Interviewer: A phenylalanine sits on a strand near the N-terminus of our target, the mRNA interferase YoeB from the Microgenomates group. How does the starting design, a 91-residue minibinder, meet it?

The target sequence is MIAKFSPQLQKELEKIYQKEKKLSDRIEKQIELFEENSKHPSLRTHKLSGNLKDMWSISVTSSMRMIYMKLDEDNALFVKIGTHDEVYEK

The starting binder is MKFRYEEFVNIKEVAEFVEEEAKSPEGAEKIVELLQEKFGPGIIPRLFAQLLEEEGSLEGAIKYLEKNFPKEVAEVLIEMFKEMDEAIESF

Backbone model:
């Protein structure tokens, strides 16, 4: 799998990289695992609902996940990173 | 850390293609398939992500489609965008 990132998510990841080294290292590790094997058990990959799209999430930490859209068999577009608490900020 | 950016979709080029193909009832009916053939199979998610970024919200993306795309095509794309947005919000 090739991991690609939406412009908005890329801006958020750059902020994390500057401010939260441990989280940034963890994200980088999980993306590397995803690109090597998108079904790796430590990703805890979960399919989200949706009839017309392949929408998925992977684990980053015990409390944080990333959402991606499957563009084709080889390409994934990551669009969000979040925790349980961030679902209240729309 | 290096992240690969998603390639931007040329929204003006997409809108021009849709306007031309939707001149016929057959083109309008098959517009999703035609977009996928012209711009690649991931065109709908890419368009969604880019319009959300540029318009700032799902509402903004919907208004853009209503203003700039033929009505029948806009309705199809809006329904698809709502489904993608619901999946993202429900995780």
């Amino acid at each position: 799998m090739i991991a690609k990132f939406s412009p908005q998510l890329q801006k958020e990841l750059e902020k994390i990289y500057q401010k939260e080294k441990k989280l940034s290292d963890r994200i980088e590790k999980q993306i590397e695992l995803f690109e090597e094997n998108s079904k790796h058990p430590s990703l805890r990959t979960h399919k989200l609902s949706g009839n017309l799209k392949d929408m998925w999430s992977i684990s980053v930490t015990s409390s944080m996940r990333m959402i991606y859209m499957k563009l084709d068999e080889d390409n994934a577009l990551f669009v969000k990173i979040g925790t349980h608490d961030e679902v209240y900020e729309k | 850390m290096k992240f690969r950016y998603e390639e931007f979709v040329n929204i003006k080029e997409v809108a021009e293609f849709v306007e031309e193909e939707a001149k016929s009832p057959e083109g309008a009916e098959k517009i999703v398939e035609l977009l996928q053939e012209k711009f690649g199979p991931g065109i709908i998610p890419r368009l969604f992500a880019q319009l959300l970024e540029e318009e700032g919200s799902l509402e903004g993306a919907i208004k853009y489609l209503e203003k700039n795309f033929p009505k029948e095509v806009a309705e199809v794309l809006i329904e698809m965008f709502k489904e993608m947005d619901e999946a993202i919000e429900s995780f």

Designer: That is the target's Phe5, which forms backbone hydrogen bonds with the binder's N-terminal loop. Binder helices 3 and 5 cover a largely nonpolar surface that includes target Met55, Met69 and Val79. All structures and outcomes here are computed, so the verdicts reflect predicted interfaces and no measured affinity.

Interviewer: What happens with Met1Ser, Pro41Gly and Pro45Phe in the binder?

Designer: The variant is a poorer predicted binder, and the starting design stays. Met1 originally rests on target Tyr17 and Glu28, loop residue Pro41 grazes Leu71 and Asp72, and Pro45 in helix 3 lies against Met69 and Leu71. The variant cannot be placed reliably, so its contacts offer no explanation.

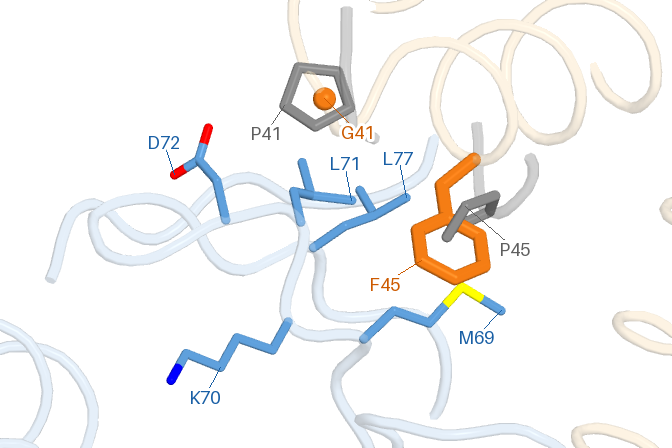
Pro45Phe and Pro41Gly near target Met69, Leu71 and Asp72, with old side chains gray, new ones orange and target residues blue. Throughout, dashed lines are the polar contacts of just the one model drawn; the description keeps to bonds found in a majority of the models.

Interviewer: How about Tyr5Glu with Glu53Asp?

Designer: That pair comes out ahead in the prediction and becomes the current lead. Binder position 5 only skims the target either way. In helix 3, the shorter Asp53 keeps both the packing on target Pro7 and the salt bridge to Lys11. Binder Leu52 gains a backbone hydrogen bond to target Gln8, but neither change can be credited alone.

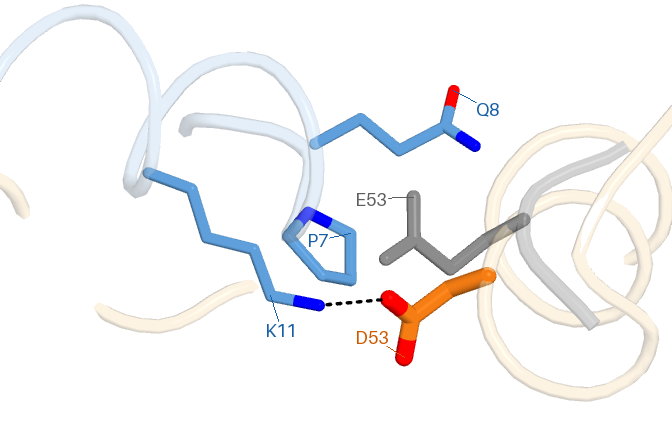
Glu53Asp beside target Pro7, Gln8 and Lys11.

Interviewer: And Glu6Val?

Designer: It is predicted to be advantageous and is carried forward. In the preceding lead, Glu6 has only a faint hold on the target. Val6 restores the backbone hydrogen bond with target Phe5 and the packing on Leu77, although the bond to Gln8 disappears. Valine favors an extended backbone and suits a leucine neighbor, which may explain the gain.

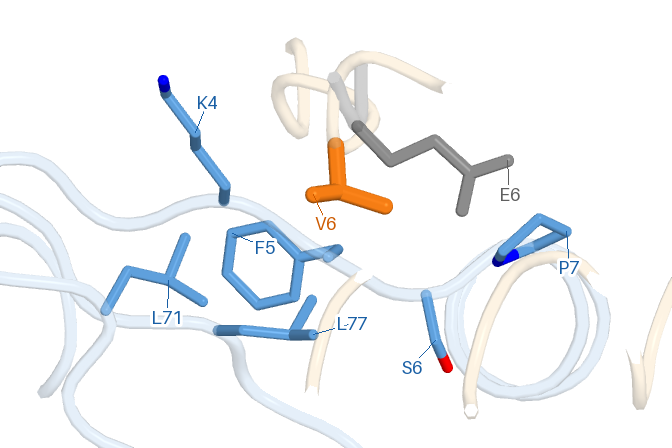
Glu6Val with target Phe5, Pro7 and Leu77.

Interviewer: What do Leu52Asn and Phe91Tyr do?

Designer: Together they underperform in silico. Binder position 52 hardly reaches target Gln8 in either form. At the C-terminus, Tyr91 keeps phenylalanine's contacts with target Leu48, Arg65 and Ile67, adds His46, and hydrogen-bonds to Ser57 and Arg65. These extra contacts don't explain the loss; the cost might instead lie in putting asparagine into helix 3.

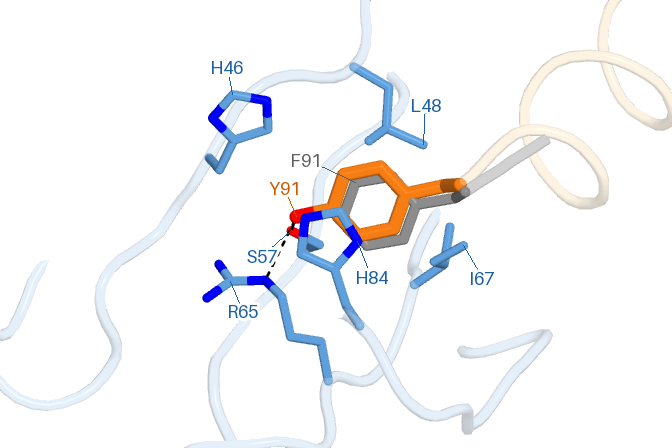
Phe91Tyr among target His46, Leu48, Ser57, Arg65 and Ile67.

Interviewer: What about Ile78Val?

Designer: It is predicted to be harmless, with no clear gain, so the current lead stands. This helix 5 position has no lasting contact with the target before or after, which probably makes one methyl group dispensable.

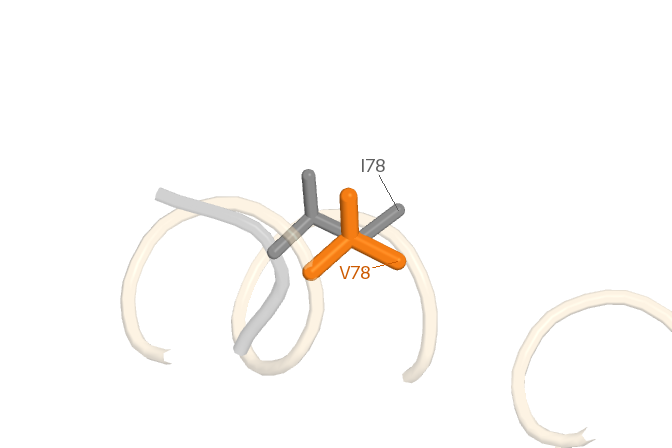
Ile78Val, with no target residue near enough to draw.

Interviewer: How do Leu52Gln, Asp53Ser and Ala87Met fare?

Designer: They come out about level in the prediction and are not kept. Binder Gln52 stays at the fringe of target Gln8, and Ser53 still touches Pro7. In helix 5, Ala87 reaches only target Met55, whereas methionine also spans Leu48, Ser49, Gly50 and Leu52. There is evidently room for a larger residue, though the combination gains nothing.

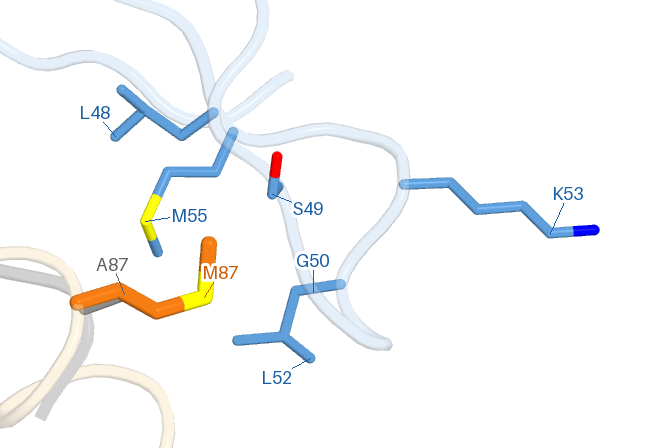
Ala87Met alongside target Leu48, Ser49, Gly50, Leu52 and Met55.

Interviewer: Take Val6Tyr, Pro41Ile and Met84Trp.

Designer: This variant comes out behind in the prediction. Tyr6 spreads over target Phe5, Ser6, Pro7 and Leu77 but loses valine's backbone hydrogen bond. Ile41 touches target Asp72, as proline does, while Trp84 in helix 5 adds target Leu52 and Met55 to the Met69 contact. Binder Phe3 also loses its backbone bond to target Gln10, so added bulk may be disturbing the loop's alignment.

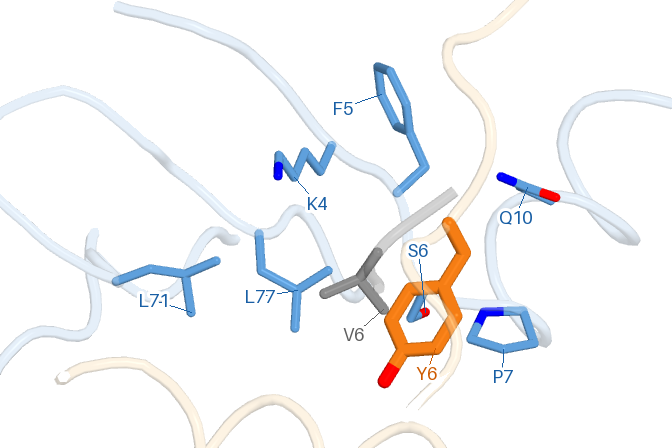
Val6Tyr near target Phe5, Ser6, Pro7 and Leu77.

Interviewer: What follows from Pro45Arg, Phe48Lys and Ile88Leu?

Designer: They are predicted to be severely damaging. In the current lead, Pro45 and Phe48 cover target Met69, and Ile88 in helix 5 sits on Met55, Val79 and Lys80. The variant has no dependable placement. Putting positive charges against a methionine is a plausible cause, but the leucine could contribute too.

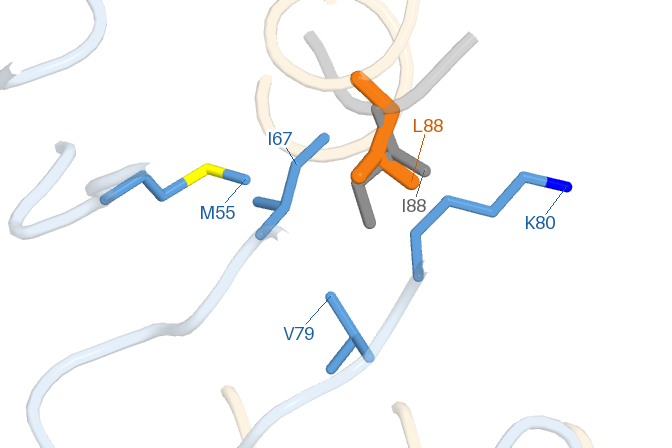
Ile88Leu, overlaid on the earlier design's pose, near target Met55, Ile67, Val79 and Lys80.

Interviewer: And Ala49Val?

Designer: That gives a better predicted binder, which becomes the current lead. From helix 3, alanine scarcely reaches target Ser6 and Leu77, while valine settles against both. Its extra methyl groups probably fill a small gap, and this time the credit belongs to a single change.

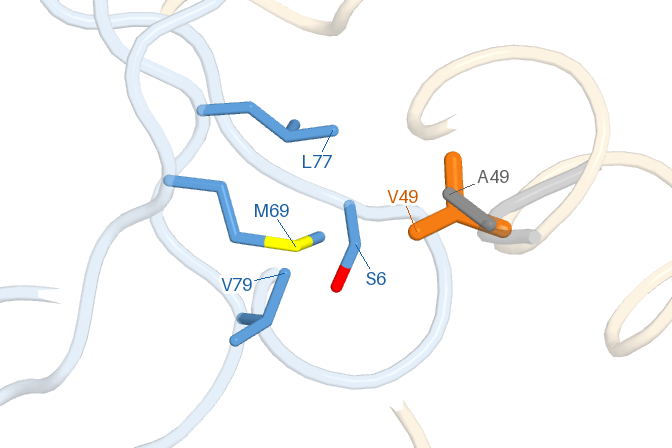
Ala49Val with target Ser6, Met69, Leu77 and Val79.

Interviewer: What about Phe3Tyr, Asp53Glu and Ala87Ile?

Designer: The variant outperforms the current lead in silico, and all three changes are kept. Tyr3 retains target Phe5, Leu13 and the backbone bond to Gln10, but gives up Tyr17, Ile27 and Ile31. Glu53, the original residue, holds target Pro7 and Lys11 as aspartate does. Ile87 adds target Leu48 to Met55, and binder Met84 now meets Met55 too. Fuller nonpolar packing is a likely benefit, though it isn't isolated.

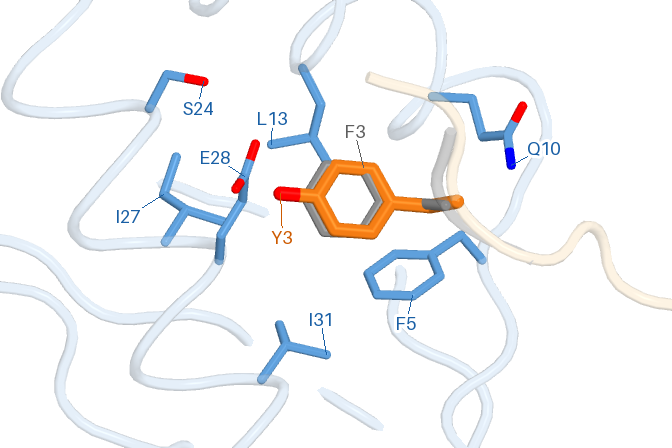
Phe3Tyr among target Phe5, Gln10, Leu13, Ile27 and Ile31.

Interviewer: How do Met1Ile, Arg4Met and Met84Gln turn out?

Designer: They make a far poorer predicted binder. Ile1 keeps target Glu28 but loses Tyr17. Met4 preserves the backbone pairing with target Phe5, yet lacks arginine's salt bridge to Glu35, hydrogen bond to the Ala3 backbone and packing on Ile2. Polar Gln84 largely withdraws from target Met55 and Met69. Any of these losses could matter.

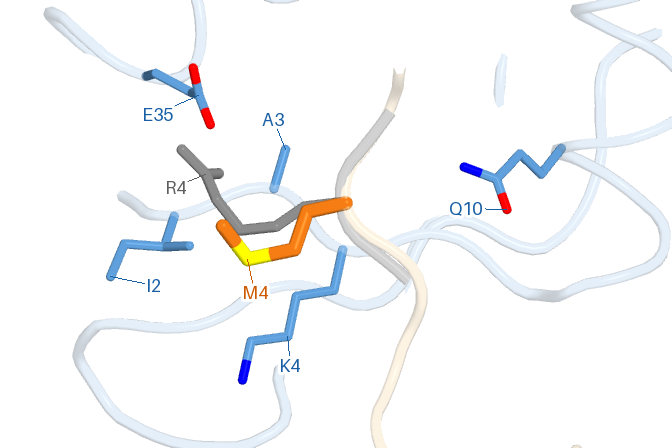
Arg4Met near target Ile2, Ala3, Lys4 and Glu35.

Interviewer: And Glu53Asp, Met84Glu and Ile87Lys?

Designer: That combination is predicted to be harmful. Asp53 keeps the salt bridge to target Lys11, but Glu84 only brushes Met55 and Met69. Lys87 leaves target Leu48 for Asn51 and Leu52, still touching Met55 and hydrogen-bonding to the Lys53 backbone. I infer that the new bond cannot make up for putting charges on a nonpolar patch.

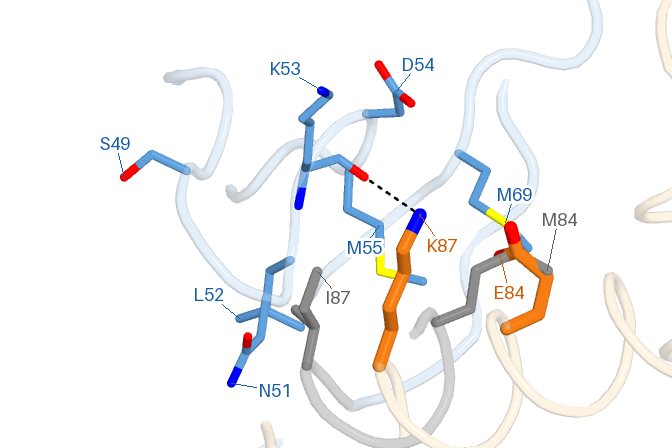
Ile87Lys and Met84Glu near target Asn51, Leu52, Lys53, Met55 and Met69.

Interviewer: What comes of Arg46Val, Val49Ile and Phe91Met?

Designer: They are predicted to be tolerated, without displacing the current lead. In helix 3, Val46 sits more firmly on target Leu71, and Ile49 adds Met69 and Val79 but loses a backbone bond to Gln8. Met91 keeps target Arg65 and Ile67, trading Leu48 and His84 for Met66, Lys80 and Gly82. Binder Met84 slips off target Met69, so gains and losses may cancel.

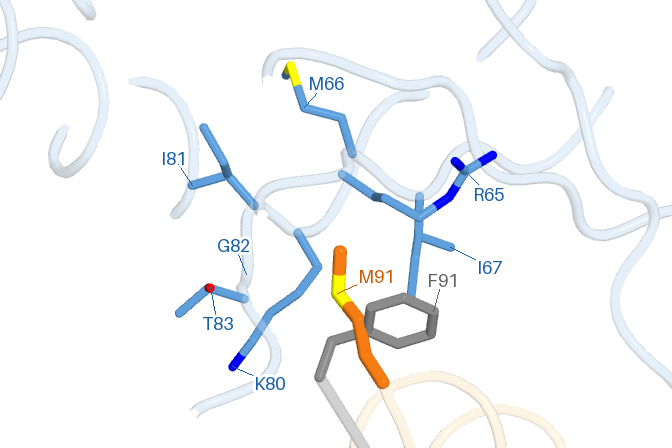
Phe91Met beside target Arg65, Met66, Ile67, Lys80 and Gly82.

Interviewer: Consider Arg4Asn, Phe48Met and Val49Asn.

Designer: The variant falls far behind in the prediction. Asn4 still bonds to the target's Ala3 and Phe5 backbone but loses Ile2 and the Glu35 salt bridge. Met48 gives up a faint touch on target Met69, and Asn49 keeps Leu77 while losing Ser6 and Gln8. Binder Tyr3 and Val6 also lose their backbone bonds, suggesting that the N-terminal loop loosens.

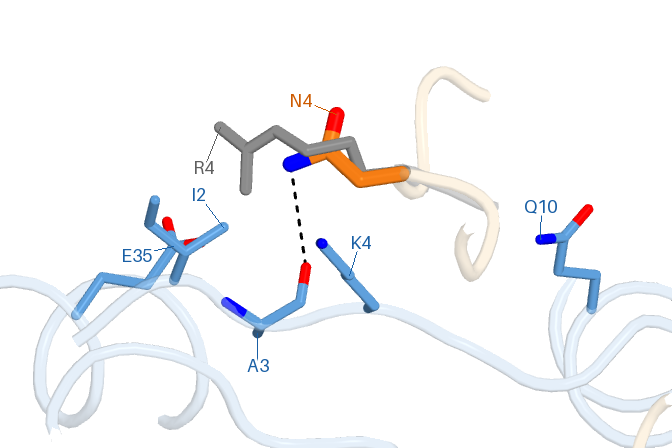
Arg4Asn near target Ile2, Ala3, Lys4 and Glu35.

Interviewer: What about Glu83Arg with Ile88Phe?

Designer: They underperform badly in silico. In helix 5, position 83 shifts from target Leu52 to Asn51. Phe88 keeps target Met55 and Val79, adds Met69, and meets Lys80 through a backbone hydrogen bond instead of packing. Binder Glu53 loses its salt bridge to target Lys11. The ring may push the binder out of position, or arginine may sit poorly near target Lys53.

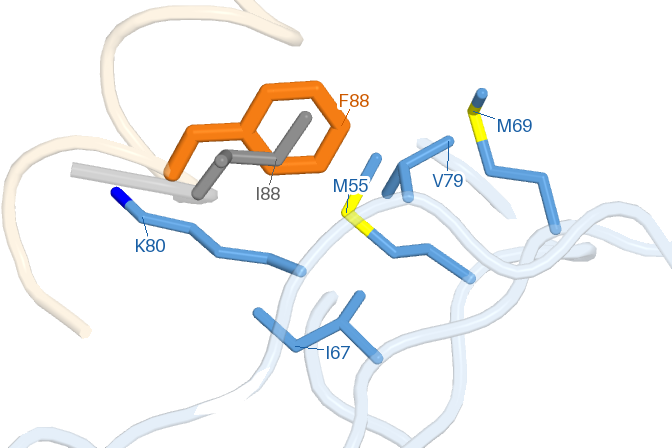
Ile88Phe among target Met55, Met69, Val79 and Lys80.

Interviewer: And Tyr3Lys, Val6Arg and Glu53Asn?

Designer: These are predicted to be very harmful. Lys3 loses the packing on target Phe5 and Leu13 and the backbone bond to Gln10. Arg6 touches target Pro7 but abandons Leu77 and the pairing with Phe5. Asn53 stays on target Pro7 without a salt bridge to Lys11. The long, charged side chains seem ill suited to the loop's nonpolar neighbors.

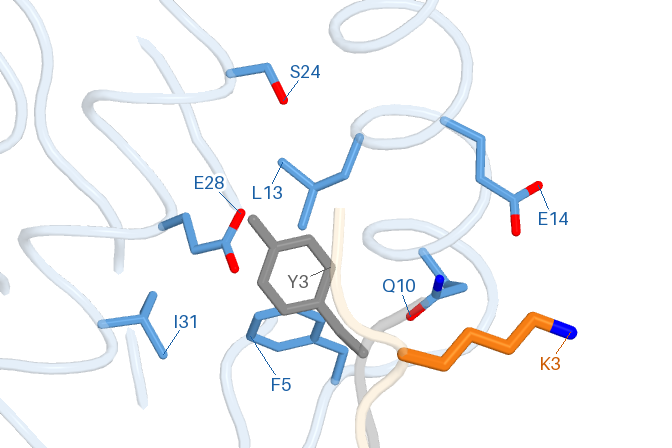
Tyr3Lys near target Phe5, Gln10, Leu13 and Glu14.

Interviewer: How does Phe8Lys do?

Designer: It makes little difference in the prediction, and the current lead is retained. Phe8, in the binder's N-terminal loop, rests on target Pro7, whereas lysine finds no consistent partner. That contact appears expendable.

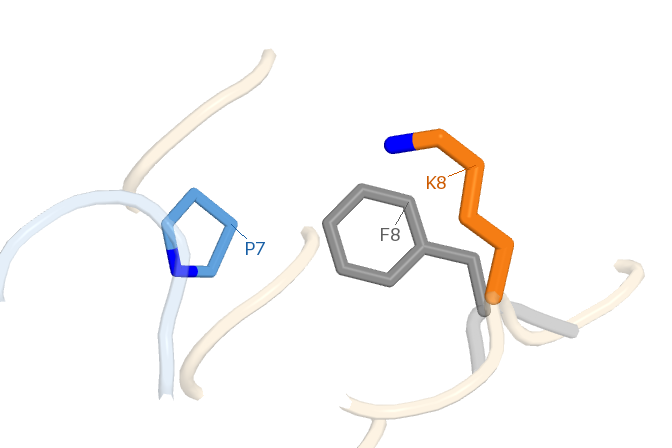
Phe8Lys next to target Pro7.

Interviewer: What about Pro41Ile, Gly42Ile and Ile87Leu?

Designer: The result is a much poorer predicted binder. Ile41 still touches target Asp72, but Ile42 replaces glycine's backbone hydrogen bond to Leu71 with packing. Leu87 swaps target Leu48 for Leu52, while binder Pro45 and Met84 lose target Met69 and Met55, respectively. Glycine may allow a loop shape that isoleucine cannot adopt, though the changes aren't separated.

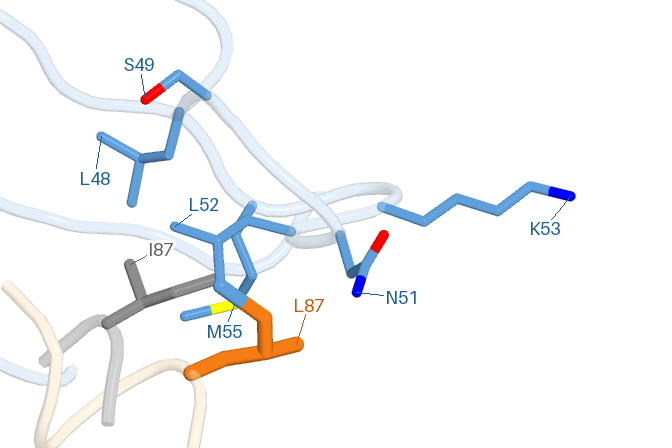
Ile87Leu near target Leu48, Leu52 and Met55.

Interviewer: Which design is best overall?

Designer: The one carrying Phe3Tyr, Tyr5Glu, Glu6Val, Ala49Val and Ala87Ile, with Glu53 restored. It is a far better predicted binder than the starting design, and its interface is modelled with confidence.

Its sequence is MKYREVEFVNIKEVAEFVEEEAKSPEGAEKIVELLQEKFGPGIIPRLFVQLLEEEGSLEGAIKYLEKNFPKEVAEVLIEMFKEMDEIIESF

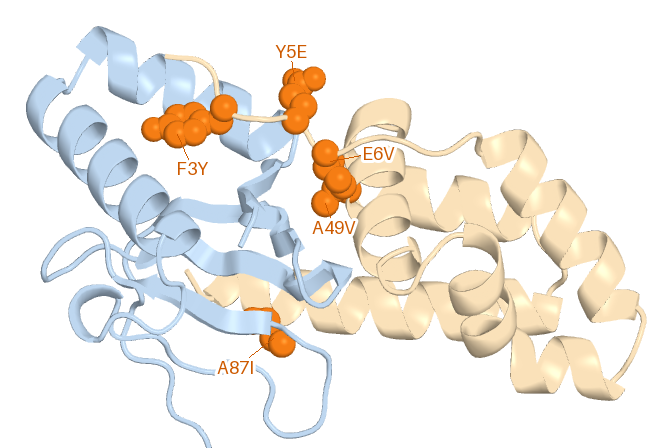
The whole final complex, with the target pale blue, the binder pale orange and side chains that differ from the start as orange spheres.

Interviewer: So what does this target want from a binder?

Designer: The predictions favor an extended loop paired with the backbone of target Phe5, and compact nonpolar side chains around target Leu77. Valines at binder positions 6 and 49 have the clearest support, since each helps on its own.

The remaining advice rests mostly on grouped changes. The loop is best served by an aromatic residue at 3, against target Phe5 and Leu13, and by Arg4, reaching target Glu35. Gly42 supplies a backbone bond to target Leu71, with Pro45 packing nearby. An acid at 53 suits target Lys11, although serine is tolerated in one combination. Along helix 5 and the C-terminus, the predictions favor Met84, Ile87, Ile88 and Phe91 over target Leu48, Met55, Ile67, Met69 and Val79, with some latitude for methionine at 87 or 91.

They disfavor polar or charged residues on that nonpolar surface, large rings at 6, 84 or 88, and changes that trade backbone hydrogen bonds for extra bulk.